Biochemist: The target is UPF0254 protein MmarC5_0742 from Methanococcus maripaludis: MISVATAECFTHGKIGIKIHKMACGYRELEKDPNYGIINGNVFVMASMFLPSKKGIESILNVKLPEPDYVFKYSKAYTQENDILVAKMVANALKNKLKCNIAISSTAGVGKGAVCILTDNNEYVFTSDVYGDLIKGENILKRQTNGLNKSFDTFVEILKKEYGLK

The starting binder is a nanobody, numbered sequentially rather than by an antibody scheme: EVQLVESGGGLVQPGGSLRLSCAASGFNFIIYIMSWVRQAPGKGLEWIGRILTFGTTNYNPSLESLVTISRDNSKNTLYLQMNSLRAEDTATYYCARLALTGDPRDDLHGLDVWGQGTTVTVSS

Predicted complex (target, then binder):
Amino acid sequence: MISVATAECFTHGKIGIKIHKMACGYRELEKDPNYGIINGNVFVMASMFLPSKKGIESILNVKLPEPDYVFKYSKAYTQENDILVAKMVANALKNKLKCNIAISSTAGVGKGAVCILTDNNEYVFTSDVYGDLIKGENILKRQTNGLNKSFDTFVEILKKEYGLK
Amino acid sequence: EVQLVESGGGLVQPGGSLRLSCAASGFNFIIYIMSWVRQAPGKGLEWIGRILTFGTTNYNPSLESLVTISRDNSKNTLYLQMNSLRAEDTATYYCARLALTGDPRDDLHGLDVWGQGTTVTVSS
């Protein structure tokens, strides 16, 4: 059984929740084409929504760079720093929980970033939607795209790296 | 300007050791997966290995016992340590950067910035 954990900002924990529902065999998901790949092959150790720098650093024992922007109590970064922070959070999550696959997400100004870190590889990608957390532009659209792209990428990693069908 | 500059090549005896350096400039080094590639005279490119952002390495299985890749993010520098060198290790050695959208499992295809290379000659 492949262990999975998530530490998510802009996707609100929904990546981990979707993986969990399929991994546990929720009946409404039995017709999903990815059901057989996930059900019985993975388990979710934790799915966390961590929107603040303080929360991430306290729970994951990591030191993040100073945010490029301030949005209430939430961290927000530019595109390059979203990529760096996604890598840092996934790495800290994997070290803390000793999971096989750690998934992180964050998005400030830009397309955001998702990191899927396995034992041997580091996959980083963005959503397809430019958003701006400070101006409130495209936030839900970016979240929905990021969630879908993250789930699809996770499934491709299971197929290609873990040989699952 | 985005640049990778290799150094440390030269003549070394069989059985010897050598450490190559790759100095990066003009981009945010820490967010990139970095690779070493070599090309023996008259041969194609051979992937040596890569190093992930926080130090995890993947190597070409045929070279794994001979090489160690490391990085110093504070100095924007990538290293290749080579030991027990043989005549067939004579090659031009390149450092290269994996594109942010590149597939980390691609050995050669996602490398978007290359250095000019440094030549290593293993000879008595």

Where does it sit?

Structural biologist: Across a helix and a neighbouring strand. Its CDR1 meets the target helix at E80, I83, L84 and K87. CDR2 continues along that helix to N91 and also reaches target N120 to E122, while CDR3 touches target I83, Y123 and K160. Every structure and outcome here is computed, and none is measured.

Biochemist: Binder L52 rests against target N121 and E122. Does binding survive L52E intact?

Structural biologist: Yes, it is predicted to be about the same, so the start remains our baseline. The glutamate keeps both contacts and hydrogen-bonds to the backbone of target E122, but the two negative charges lie close, which may cancel the benefit.

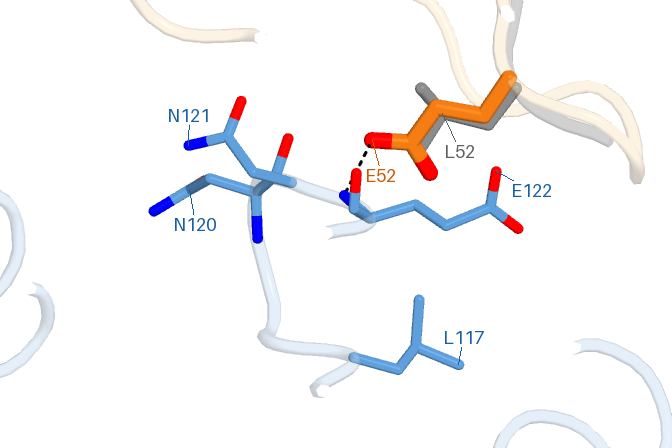
L52E, with the old side chain gray, the new one orange, and target L117, N120, N121 and E122 blue. These views use one predicted model apiece and draw its polar contacts as dashes; some don't hold up in repeat predictions, and the text doesn't count them.

Biochemist: Binder F54 lies on target K87, M88 and N91. True or false: the F54Q variant binds less tightly than the baseline.

Structural biologist: True, predicted binding is far weaker. No reliable pose emerges, so the glutamine's contacts are unknown. The ring probably covers a nonpolar stretch of helix that a polar amide serves poorly.

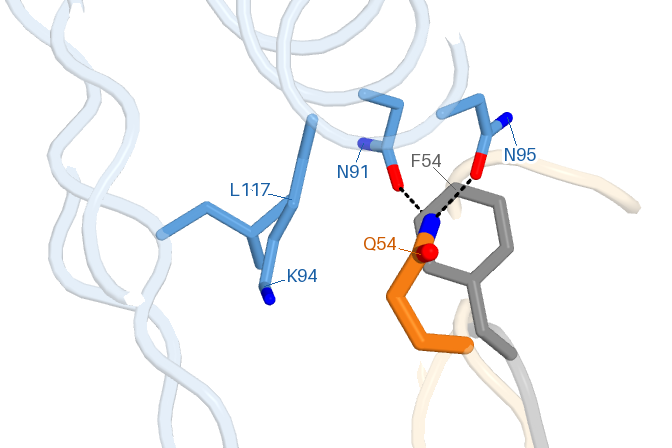
F54Q, with the old binder laid onto the new pose and target N91, K94, N95 and L117 drawn.

Biochemist: In CDR3, T101 has no consistent target contact. Does T101F do anything to binding at all?

Structural biologist: Yes, it strengthens predicted binding, and this variant becomes the baseline. The ring reaches target I83 on the helix and V124, F125 and T126 along the strand and beyond. It probably fills a largely hydrophobic space that threonine is too short to reach.

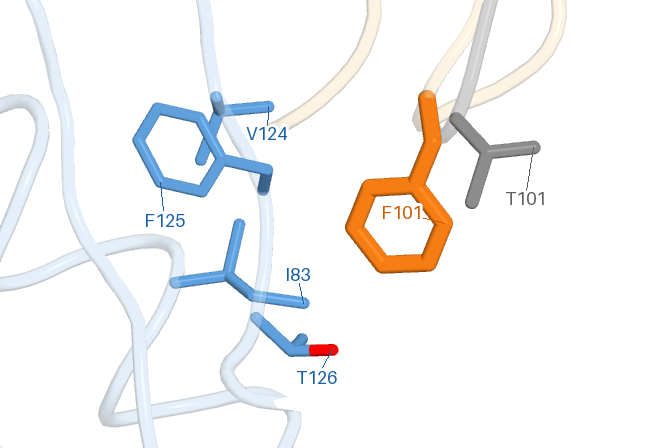
T101F with target I83, V124, F125 and T126.

Biochemist: Binder I31 touches target E80, I83 and L84, and its backbone hydrogen-bonds to K87. Is binding better after I31F, or not?

Structural biologist: Not better; it is modelled as worse. The backbone bond survives, but the ring misses target I83, and binder I30 leaves target L84. Compact isoleucine seems to fit this helix surface more closely.

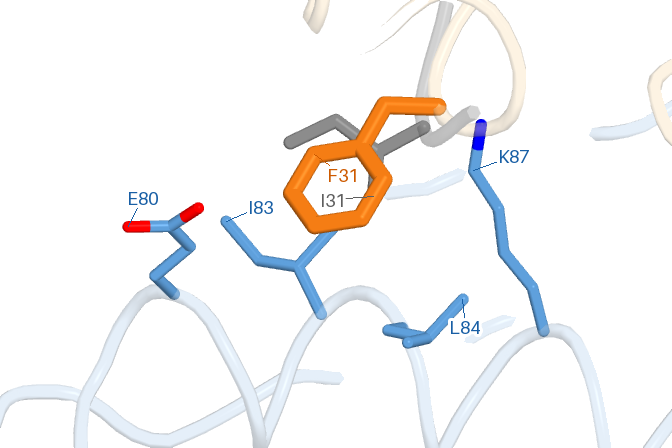
I31F with target E80, I83, L84 and K87.

Biochemist: Binder D103 only grazes target Y123. Does D103W favour binding or disfavour it?

Structural biologist: Neither, by prediction, so D103 stays. Tryptophan spreads over target Y123, E156, I157 and K160, but binder R105 stops packing against Y123. The variant may simply trade one contact surface for another.

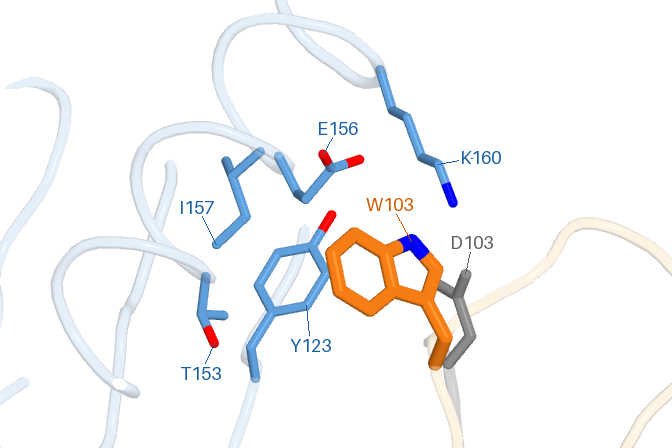
D103W with target Y123, T153, E156, I157 and K160.

Biochemist: Binder R105 hydrogen-bonds to target Y123 and lies against both it and the similarly positive K160. Does binding come through R105N intact?

Structural biologist: Yes, the expected binding is about equal, and the baseline stands. Asparagine hydrogen-bonds to target N121 and Y123, while binder D103 gains a salt bridge to target K160. Better charge pairing may offset the lost packing.

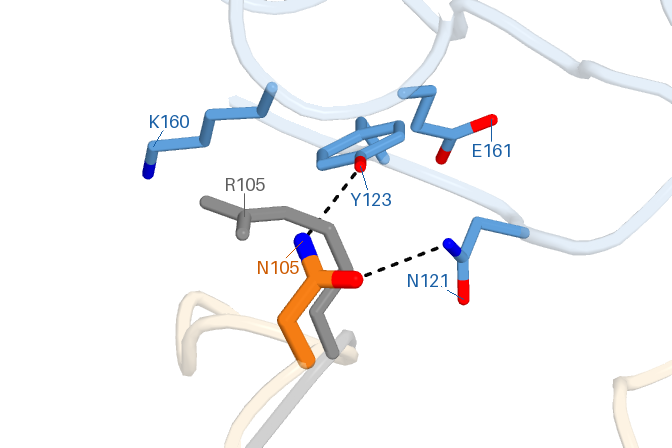
R105N with target N121, Y123, K160 and E161.

Biochemist: In CDR1, Y32 just brushes target K87. True or false: Y32D binds less tightly than the baseline.

Structural biologist: True, and the predicted loss is large. Aspartate also makes only glancing contact, but binder I30 loses target L84, and binder I31 loses target E80 and I83. The tyrosine may support the loop shape that presents those isoleucines.

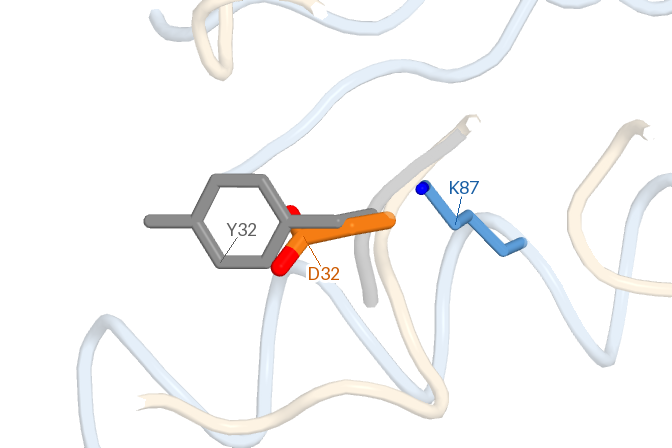
Y32D with target K87.

Biochemist: Binder N28 skims target E80, and binder F101 sits against target I83 and V124 to T126. Does N28L/F101T do anything to binding?

Structural biologist: Not really; it is computed as neutral and is not kept. Leucine lightly touches target E80 and N81, while threonine gives up the ring's contacts. Given the earlier gain from phenylalanine, the contacts don't explain this. N28L might compensate, but it is not tested alone.

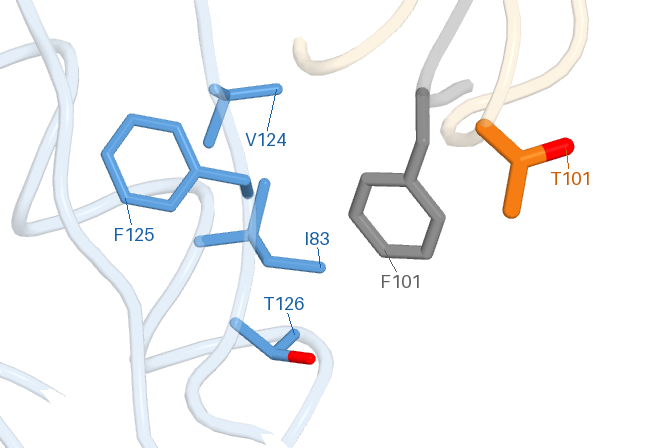
F101T with target I83, V124, F125 and T126.

Biochemist: F101M/R105V replaces that same ring and the arginine lying on target Y123 and K160. Is binding better afterwards, or not?

Structural biologist: No, the prediction is worse. Methionine keeps target I83, F125 and T126 but misses V124, and valine hardly reaches the target. Binder I30 and I31 also lose helix contacts. Looser packing is a plausible cause, though neither replacement can be blamed alone.

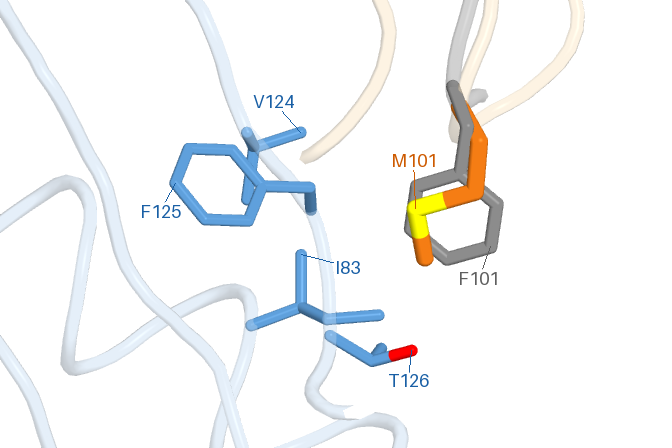
F101M with target I83, V124, F125 and T126.

Biochemist: In CDR2, T57 makes no lasting contact with the target. Does T57A favour binding or disfavour it?

Structural biologist: It slightly favours predicted binding and joins T101F in the baseline. Alanine makes no lasting contact either, so the interface offers no explanation.

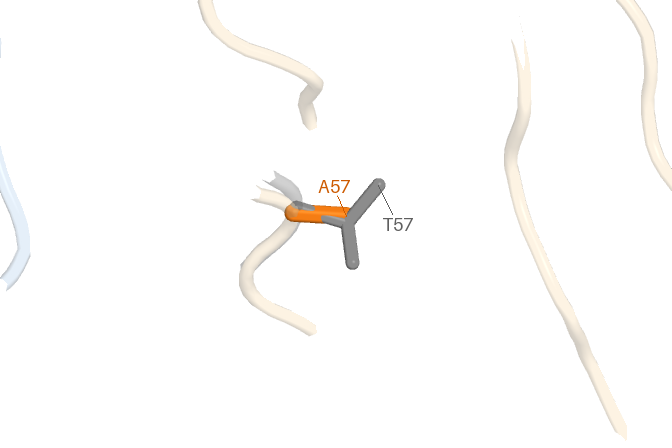
T57A, with no target residue close enough to be drawn.

Biochemist: Binder T53 hydrogen-bonds to target K87 and E122 and leans on K87, while binder H109 has no stable target contact. Does binding survive T53S/H109K intact?

Structural biologist: Yes, and it is predicted to improve, so both replacements enter the baseline. Serine keeps both hydrogen bonds and adds one from its backbone to target E122, while K109 still has no stable partner on the target. Losing a methyl group may let CDR2 settle against the strand, but the two effects cannot be separated.

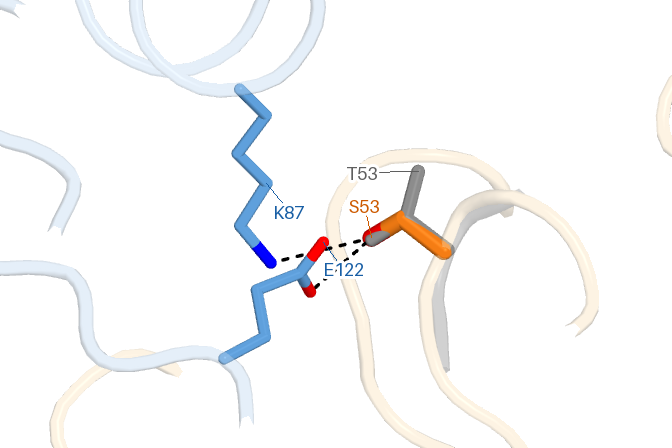
T53S with target K87 and E122.

Biochemist: Binder N28 now touches and hydrogen-bonds to target E80, and binder A57 has no regular contact. True or false: N28P/A57T binds less tightly than the baseline.

Structural biologist: Probably true, though the prediction leaves doubt, and the pair is not kept. Proline still touches target E80 but loses the hydrogen bond, and threonine adds no contact. The lost bond, the reversal of T57A, or both could contribute.

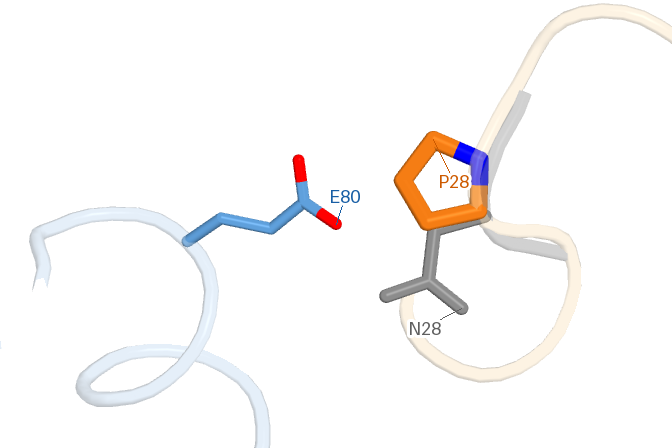
N28P with target E80.

Biochemist: Binder L52 meets target N121 and E122, and binder L100 meets target I83. Does L52F/L100F affect binding at all?

Structural biologist: Yes, it greatly weakens modelled binding. Both rings keep those partners, and F52 adds target N120. However, binder S53 loses a hydrogen bond to target E122, and binder I31 loses target I83. Extra bulk at either position may displace its neighbours.

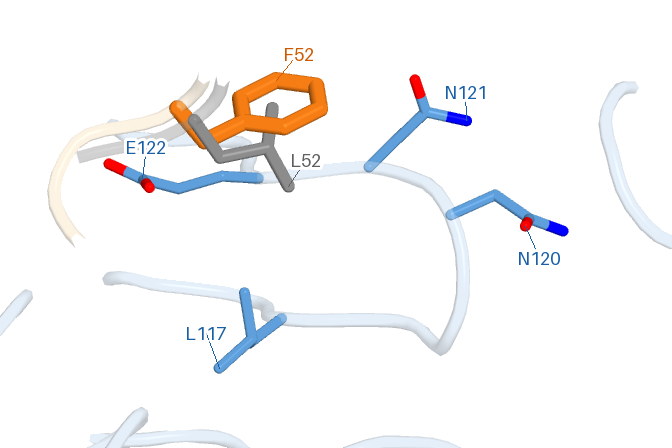
L52F with target L117, N120, N121 and E122.

Biochemist: Binder N58 grazes target N120 and N121, and binder R105 rests on target Y123 and K160. Is binding better after N58T/R105V, or not?

Structural biologist: Not better; it is essentially unchanged in the prediction, so the baseline stays. Threonine hydrogen-bonds to the backbone of target N120. Valine keeps only target K160, which gains a salt bridge from binder D103. Gains and losses may balance.

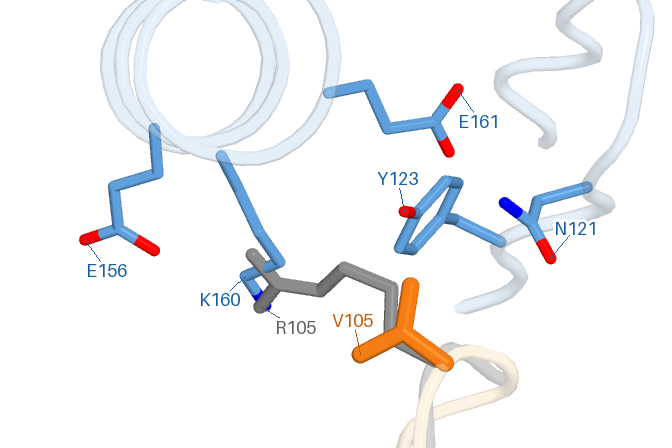
R105V with target N121, Y123, E156, K160 and E161.

Biochemist: Which design comes out best overall?

Structural biologist: The one carrying T53S/T57A/T101F/H109K, with a confidently modelled interface and far better predicted binding than the start: EVQLVESGGGLVQPGGSLRLSCAASGFNFIIYIMSWVRQAPGKGLEWIGRILSFGTANYNPSLESLVTISRDNSKNTLYLQMNSLRAEDTATYYCARLALFGDPRDDLKGLDVWGQGTTVTVSS

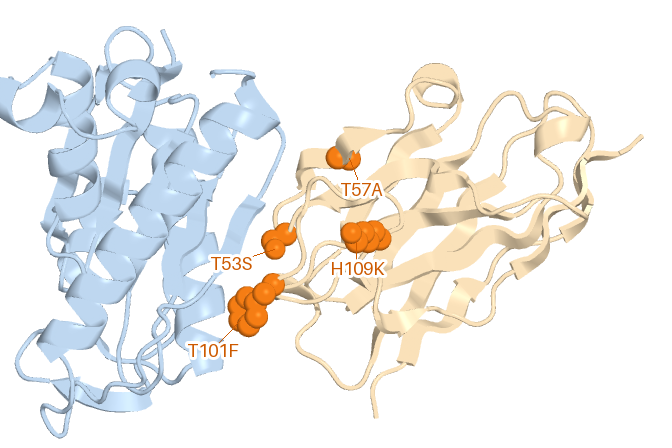
The whole final complex, with the target pale blue, the binder pale orange, and side chains that differ from the start as orange spheres.

Biochemist: So what does this target want from a binder?

Structural biologist: The predictions favour two aromatic anchors: binder F54 on target K87, M88 and N91, and binder F101 between target I83 and V124 to T126. Around them they favour aliphatic side chains, with binder I30, I31 and L100 covering target I83 and L84. A small hydroxyl residue at binder position 53 links target K87 and E122, and binder N28 offers a hydrogen bond to target E80. Alanine at binder position 57 helps slightly, while K109 is supported only alongside S53.

Binder positions 103 and 105 tolerate quite different side chains, though added contacts there bring no predicted gain. The replacements to avoid are glutamine for F54, aspartate for Y32 despite its marginal contact, and phenylalanine at position 31 or at 52 and 100 together. A new ring seems to pay where it reaches unused hydrophobic surface and leaves the neighbouring contacts in place.